The target was the putative pre-16S rRNA nuclease from Gammaproteobacteria, possibly a single domain of it, and the binder was a 94-residue helical minibinder. Every structure and every verdict on binding below came from computation; nothing was measured at the bench.

Target sequence: MVWRGRPLVTEQPATLLAFDYGEASIGVAVGQTLTCTANPLGCVRVKQHRPQWHLIDQFISTWQPDALVVGVPVHMDGSEQPMTHAARRFMKKLEQRFSLPVHASDERLSTREAQSRLEELNRPHDSDDPIAAQIILEGWLANQGSTP
Starting design: SEEEREELRRAAERALERARSGGFRSWDDVARELYKEDYAEYVRVLGRPVTKDQLAWSYFDDADDTKRYLRESRDLSDREAAIRFLELLLRQLQ

Predicted structure:
Amino acid sequence: MVWRGRPLVTEQPATLLAFDYGEASIGVAVGQTLTCTANPLGCVRVKQHRPQWHLIDQFISTWQPDALVVGVPVHMDGSEQPMTHAARRFMKKLEQRFSLPVHASDERLSTREAQSRLEELNRPHDSDDPIAAQIILEGWLANQGSTP
Amino acid sequence: SEEEREELRRAAERALERARSGGFRSWDDVARELYKEDYAEYVRVLGRPVTKDQLAWSYFDDADDTKRYLRESRDLSDREAAIRFLELLLRQLQ
């Protein structure tokens, strides 16, 4: 039997930022564990395949998240690709720069779903990156309720 | 791309030569060279000049290398820290 202790203090609401890591830009969304909701925020520009960290600093400073989520791109069969490794390096930089927990989430198909949402909203020309980040965070929040 | 990597290498080389030859004024010299036409927008969005810390986190690939550089450069003058930053960046780009 494995004992799993809980802190005396009950679970507290947490604010999360999610990042949809990409070659040209990184979508950003914010969410709350209390409501299990997420909202798109914007993008972090990527120049020469490098995220511009002063923009990331602004999102962290503004929202003061308790934890971070990063969508990790894999092929549909689950195999890794070059962007998988880049996303993991990005996660380590986030953890080390901000001293916050950083969680991976599966981001397969999130871009297609984001584009579909923009079409349903009659906004097909808007950036899908923040919507993809929103979808990633929604999925992560939903999975937290099914922890065994 | 190889073209973008070569552009970055040349920008870093120009900034390094300026820093070594006594033309260094501040970290802004490095930021202007690396960001080129995007520089004005980045300063406008940030509301202040880009720092050594932000440049290191943006341009070094490895988090451990970034932290090591920031630790080791803490006691260096801005000029010396910039020269070291550019040398390490060029080494990374080889």
């Amino acid at each position: 039997m494995v004992w799993r202790g809980r802190p005396l203090v009950t679970e507290q609401p947490a604010t999360l930022l999610a990042f949809d890591y990409g070659e040209a830009s990184i979508g950003v969304a914010v969410g709350q564990t209390l409501t299990c909701t997420a909202n798109p925020l914007g993008c972090v520009r990527v120049k020469q395949h490098r995220p511009q960290w002063h923009l990331i600093d602004q999102f962290i400073s503004t929202w003061q998240p308790d934890a971070l989520v990063v969508g990790v791109p894999v092929h549909m069969d689950g195999s890794e690709q070059p962007m998988t490794h880049a996303a993991r390096r990005f996660m380590k930089k986030l953890e080390q720069r901000f001293s916050l927990p950083v969680h991976a989430s599966d981001e397969r198909l999130s871009t297609r779903e984001a584009q579909s949402r923009l079409e349903e909203l009659n906004r097909p020309h808007d950036s899908d990156d923040p919507i993809a980040a929103q979808i990633i965070l929604e999925g992560w929040l939903a999975n937290q309720g099914s922890t065994p | 791309s190889e073209e973008e990597r070569e552009e970055l290498r040349r920008a870093a080389e120009r900034a390094l030569e300026r820093a070594r030859s006594g033309g260094f004024r501040s970290w802004d010299d490095v930021a202007r060279e690396l960001y080129k036409e995007d520089y004005a927008e980045y300063v406008r969005v940030l509301g202040r000049p880009v720092t050594k810390d932000q440049l290191a986190w943006s341009y070094f690939d490895d988090a451990d290398d970034t932290k090591r550089y920031l630790r080791e450069s803490r006691d260096l003058s801005d000029r010396e820290a910039a020269i070291r930053f550019l040398e390490l960046l060029l080494r990374q780009l080889q």

The starting design was modelled against a strongly basic patch of the target: the loop from R45 to Q52, the short helix after it (W53 to D57), and a second helix carrying R89, K92, K93 and R97. From the binder's helix 1, E4 and L8 lay against Q48. Y35 on helix 2 reached K47 through its backbone and also hydrogen-bonded to Q52. On helix 3, D38 paired with K47, while Y42 and L46 covered H54. Helix 4 brought D53 to R97 and set W57 among W53, K93, Q96 and R97. D61, D64, A63 and K67 completed the contact around R50 and the second helix. This design was the first reference.

The first round was the A63P swap. The A63P variant should, by prediction, bind the target far less tightly than the reference, which stayed as it was. A63 sat on helix 5, its small side chain against the target's K92 and K93. With proline there, the modelling gave no trustworthy placement of the binder. Proline fits poorly inside a helix, which probably disturbed the segment that carried this contact.

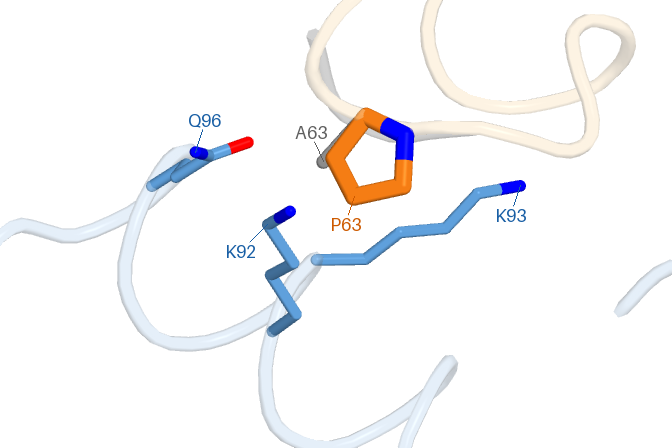
A63P, with the old alanine in gray, the new proline in orange and the target's K92, K93 and Q96 in blue. The close-ups each come from a single predicted structure, whose polar contacts are dashed; the text counts only contacts that most of the models share.

The next round was Y35F, binder against the target: a predicted regression from the reference, which was kept. Y35 on helix 2 had made a backbone hydrogen bond to the target's K47 and another hydrogen bond to Q52. Phenylalanine keeps the ring but lacks the hydroxyl, and the complex no longer settled into a reliable pose. Loss of that polar group may be the reason.

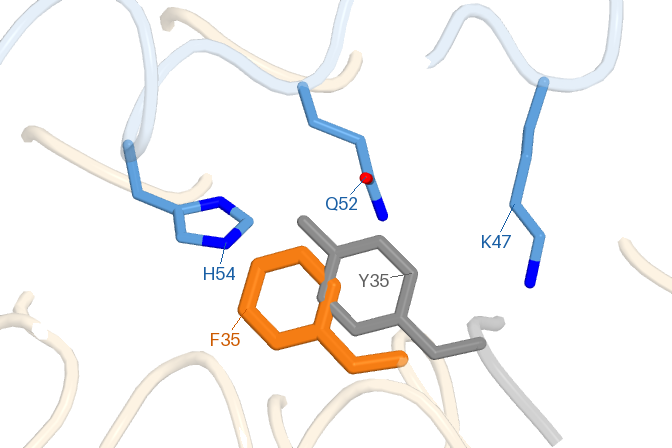
Y35F on helix 2, shown with the target's K47, Q52 and H54.

Then came three swaps together, E4N+L34Y+Y59W. The verdict on E4N+L34Y+Y59W was improved binding, as predicted, and the triple variant became the reference. N4 still lay against the target's Q48 and now hydrogen-bonded to it. L34 had hardly met K47; Y34 covered K47 and R50 and hydrogen-bonded to Q48. W59, by contrast, kept only a slight contact with R50, where Y59 had packed and made a backbone hydrogen bond. Nearby, E7 gained a hydrogen bond to Q48, L8 moved onto R50 and Y35 onto K47. The larger, partly polar Y34 probably suited this polar loop, but no round separated the three swaps.

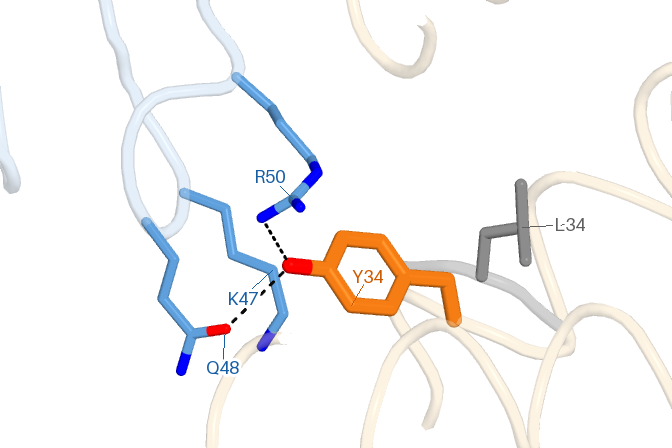
L34Y, with the old binder laid onto the new pose, beside the target's K47, Q48 and R50.

A63P was then tried again, on the new reference. The interface with the target after A63P was, by prediction, plausibly far less stable, and the reference stood. A63 now touched the target's K92, K93 and Q96, and proline again left no dependable pose. The same explanation, a disturbed helix, fits both attempts.

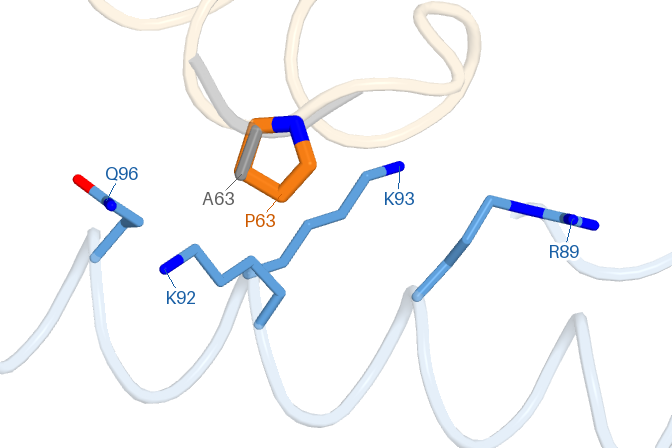
A63P in the newer background, laid onto the earlier pose, with the target's R89, K92, K93 and Q96.

The following round was E41Q. Taken alone, the E41Q variant may well bind the target far less tightly than the reference, according to the prediction, so it was dropped. E41 on helix 3 had formed a salt bridge with the target's R45. Glutamine is close in size but carries no charge, so it could not keep that pairing, and the predicted complex lost its definition.

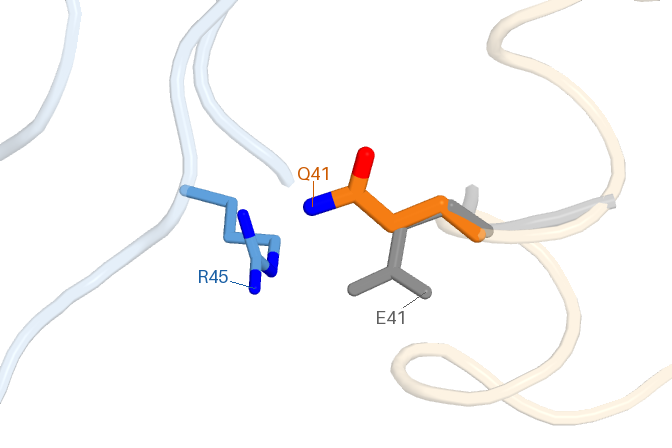
E41Q, laid onto the earlier pose, facing the target's R45.

Next was R79K, on helix 6. The R79K variant should bind the target less tightly than the reference, the prediction said, and the reference was unchanged. Neither side chain held a steady contact with the target, and both are positively charged. Elsewhere, S58 gained a hydrogen bond to the backbone of the target's W53 while Q54 lost one to the backbone of H54. That small exchange doesn't explain the result.

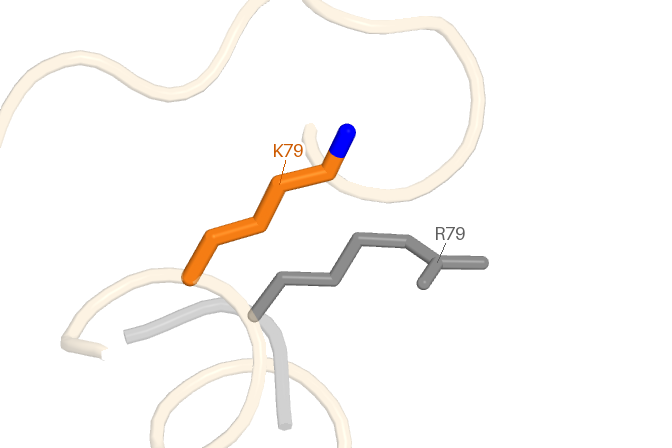
R79K on helix 6, with no target residue close enough to be drawn.

The round after that was K36G, binder against the target: a large predicted regression from the reference, which stayed in place. K36 sat in the loop between helices 2 and 3 and had no steady contact with the target, so no lost contact of its own accounts for the outcome. Glycine is much more flexible, and a looser loop may have let the neighboring helices drift; no confident arrangement was found.

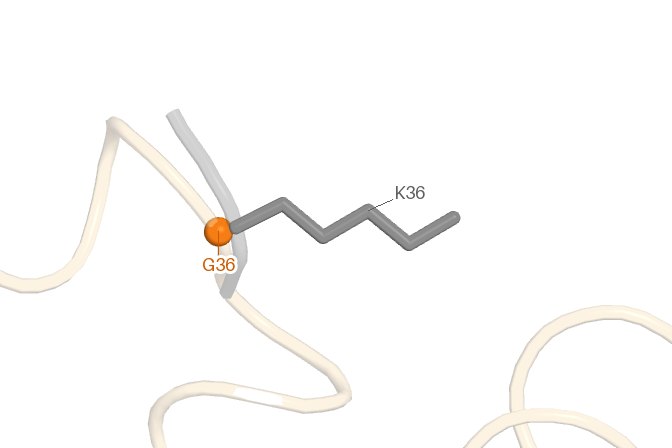
K36G in the loop between helices 2 and 3, laid onto the earlier pose, with no target residue near enough to be drawn.

Then came R71E, on helix 5. The verdict on R71E was improved binding, again a prediction, and the variant became the reference. Neither R71 nor E71 steadily touched the target. Q54 shifted, gaining contact with the target's Q52 but losing its packing on H54 and its hydrogen bond to D57, which doesn't explain a gain. A more likely reason is overall charge: replacing a positive residue with a negative one should suit a target surface so rich in lysine and arginine.

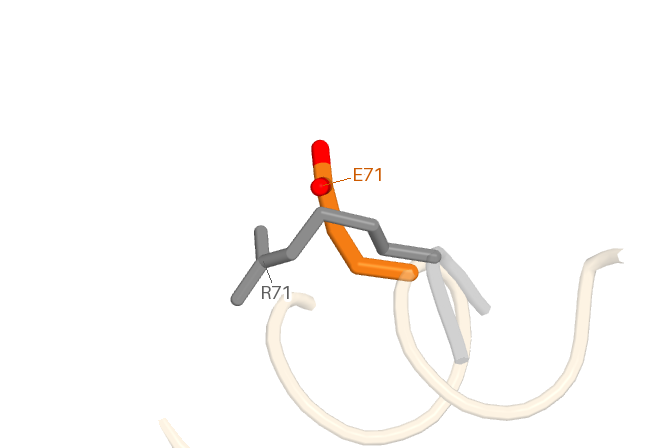
R71E on helix 5, with no target residue close enough to be drawn.

Another triple followed, Y35I+L46M+D61Q. The interface with the target after Y35I+L46M+D61Q was, by prediction, plausibly far less stable, and the reference held. Y35 had covered the target's K47 and L46 had covered H54, while D61 lay only loosely near R50, R89 and K93. No reliable pose remained. The set removed an aromatic ring and a negative charge, either of which could have mattered, but the swaps can't be told apart.

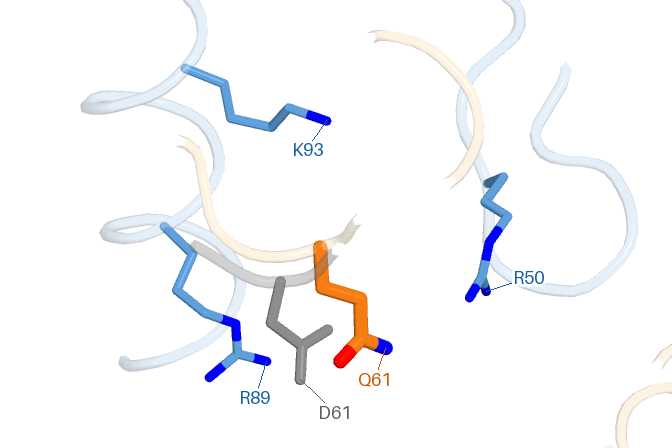
D61Q, from the round with Y35I and L46M, near the target's R50, R89 and K93.

D53E was next, on helix 4. Taken alone, the D53E variant may well bind the target far less tightly than the reference, in the model's estimate, so the reference remained. D53 had formed a salt bridge with the target's R97. Glutamate has the same charge but is one carbon longer, and the placement became unreliable. Charge alone was apparently not enough; the shorter side chain seems to have fitted better.

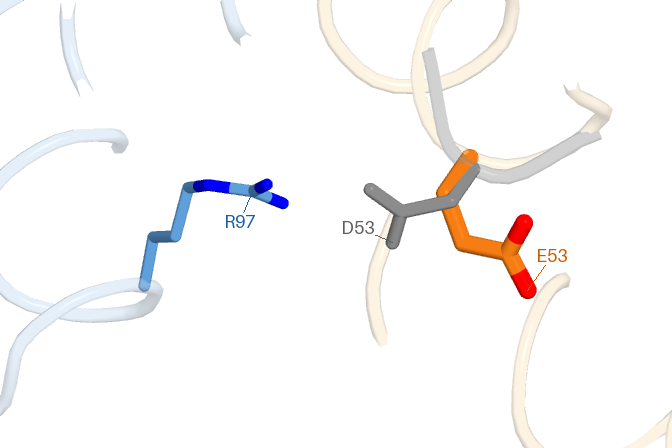
D53E, laid onto the earlier pose, opposite the target's R97.

The next swap was E7P, on helix 1. The E7P variant should bind the target far less tightly than the reference, according to the prediction, and it was set aside. E7 had paired with the target's K47 and hydrogen-bonded to Q48. Proline offers neither the charge nor an easy fit within a helix, and no convincing pose came out.

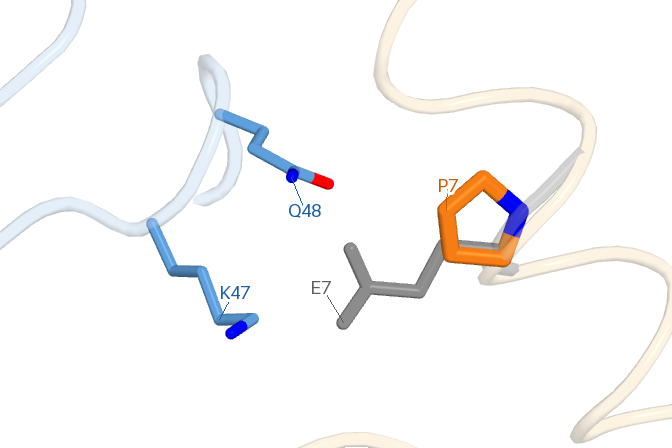
E7P, laid onto the earlier pose, beside the target's K47 and Q48.

Y39F followed on helix 3, binder against the target: a predicted improvement on the reference, whose place it took. Neither Y39 nor F39 held a steady contact with the target. Around it, Y34 gained a hydrogen bond to R50, L46 a backbone hydrogen bond to H54, and Q54 packing on H54. In exchange, R48 left H54, and Q54 lost its packing on Q52 and its hydrogen bond to the backbone of W53. These mixed changes don't settle why the loss of a hydroxyl helped.

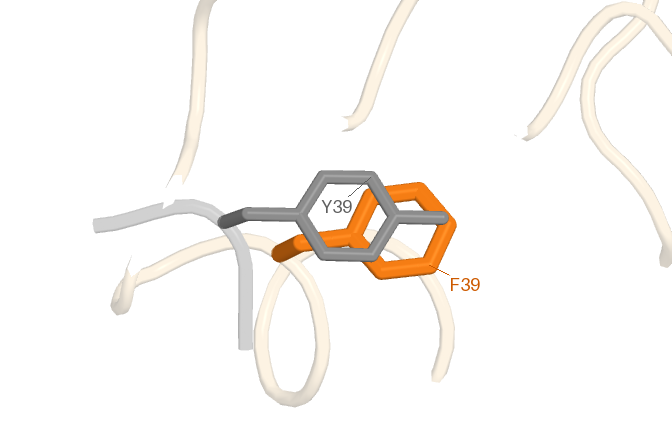
Y39F on helix 3, with no target residue close enough to be drawn.

The next round joined N4E+Y34V+W57Y. The verdict on N4E+Y34V+W57Y was reduced binding, as predicted, and the reference stayed. E4 hardly met the target's Q48, V34 lost every steady contact with K47, Q48 and R50, and Y57 kept only part of W57's broad contact, no longer touching W53. The whole binder shifted. E7 lost K47 and Q48, though E37 picked up a salt bridge with K47. Less aromatic surface and fewer polar contacts probably contributed, without showing which swap cost most.

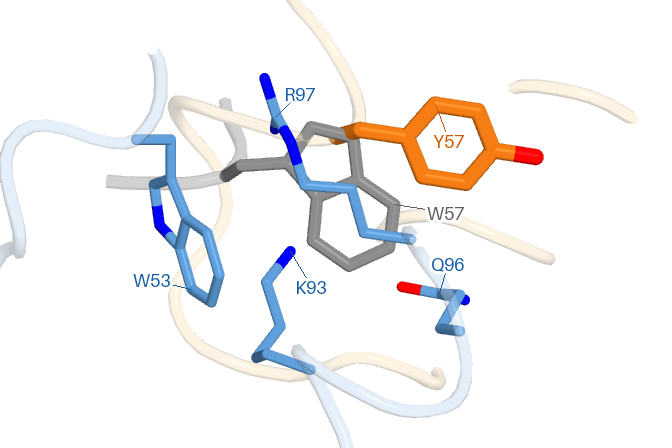
W57Y, from the round with N4E and Y34V, among the target's W53, K93, Q96 and R97.

L8E was then tried on helix 1. The interface with the target after L8E was, by prediction, plausibly less stable, and the reference was kept. L8 had packed on the target's R50; E8 formed a salt bridge with it instead. Yet N4 and Y34 lost their hydrogen bonds to Q48, and E7 lost its salt bridge with K47. The new charge pair probably didn't repay those losses, even though D38 now paired with K47.

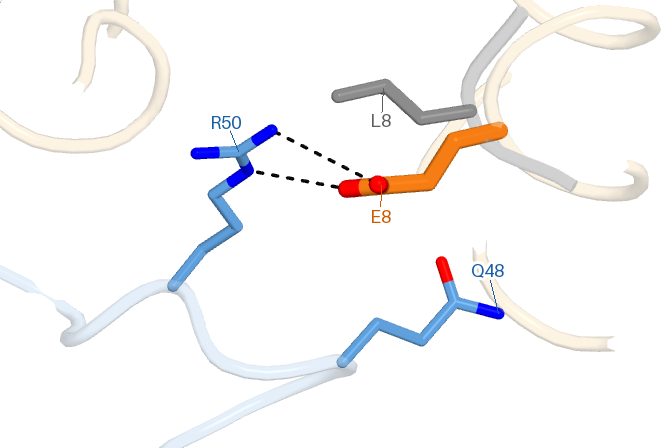
L8E on helix 1, with the target's Q48 and R50.

L8D took the same position to a shorter acid. Taken alone, the L8D variant may well bind the target far less tightly than the reference, the prediction suggested, so nothing was carried forward. D8 also formed a salt bridge with the target's R50, but N4 left Q48 for H49 and E7 again lost K47. As with L8E, one gained charge pair seems to have cost its neighbors theirs.

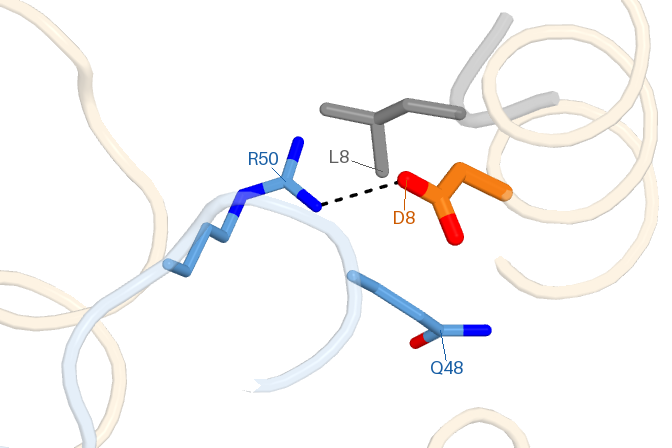
L8D on helix 1, with the target's Q48 and R50.

The next swap was E7F. The E7F variant should bind the target far less tightly than the reference, by prediction, and the reference stood. F7 still lay against the target's K47 but gave up E7's salt bridge there and its hydrogen bond to Q48. Y34 also lost its hydrogen bonds to Q48 and R50. New salt bridges from D38 to K47 and from D61 to R50 didn't make up for this, perhaps because an uncharged ring is a poor substitute for an acid beside a lysine.

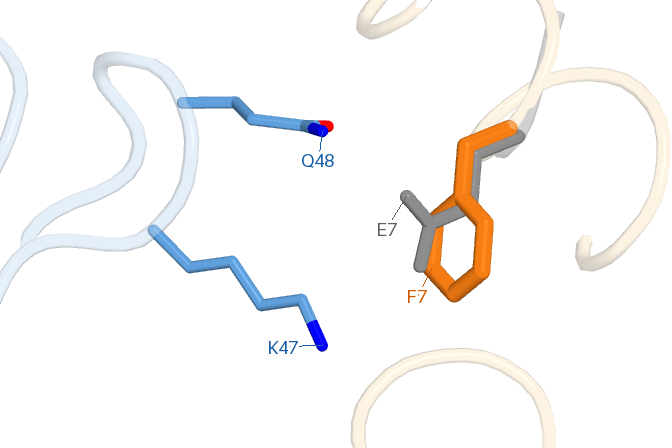
E7F on helix 1, with the target's K47 and Q48.

Another combined round was N4E+V45A+S58D, binder against the target: a large predicted regression from the reference, which was retained. N4 had hydrogen-bonded to the target's Q48, V45 had packed on R45 and L55, and S58 had hydrogen-bonded to the backbone of P51. No trustworthy pose survived. Alanine offers less surface than valine, which may have contributed, but the three effects can't be separated.

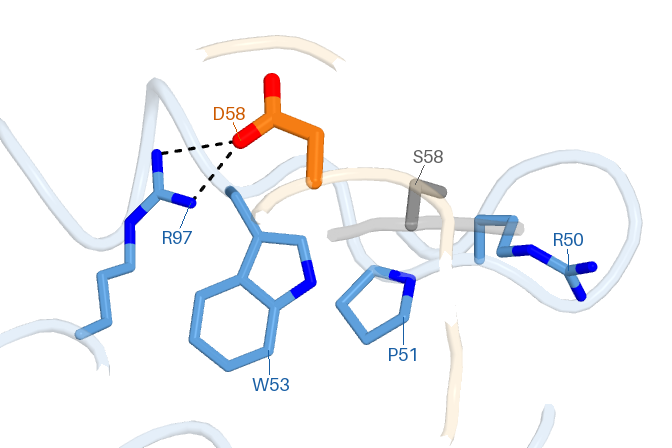
S58D, from the round with N4E and V45A, near the target's R50, P51, W53 and R97.

The last reference was therefore the best design overall: the start plus E4N, L34Y, Y59W, R71E and Y39F. It was predicted to bind far better than the start, with a confidently modelled interface.

Final design: SEENREELRRAAERALERARSGGFRSWDDVAREYYKEDFAEYVRVLGRPVTKDQLAWSWFDDADDTKRYLEESRDLSDREAAIRFLELLLRQLQ

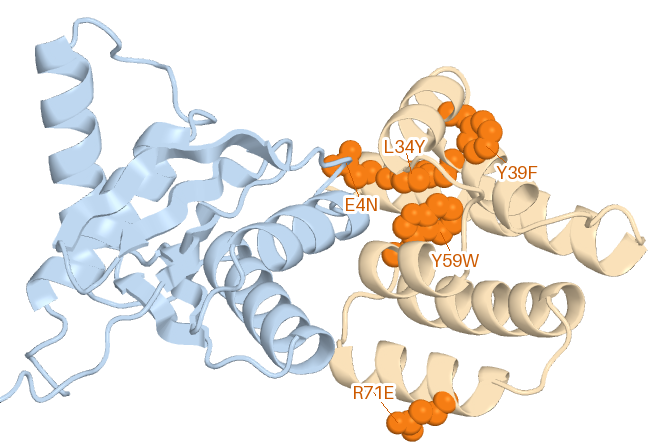
The whole final complex, with the target in pale blue, the binder in pale orange and the side chains that differ from the start as orange spheres.

What the predictions favor here is a binder that answers a basic surface with well-placed acids. E7 for K47, E41 for R45 and D53 for R97 each lost out when swapped singly, and at position 53 even the longer acid did badly. D64, opposite K92, looks similar but was never tested. More acid isn't always better: at position 8, leucine over R50 was favored over both glutamate and aspartate. Around K47, Q48 and R50, the model favored tyrosine at 34 and asparagine at 4, though only in combined rounds. Y35 seems to need its hydroxyl as well as its ring. W57 fills the broadest contact, among W53, K93, Q96 and R97, and is best kept, although its only swap came with two others. The same caution covers L46, V45 and S58. Position 63 wants a small residue that suits a helix. Proline at 7 or 63 and glycine at 36 are best avoided. Positions away from the interface still count: R71E and Y39F were predicted to help and R79K to hurt, for reasons the contacts don't show.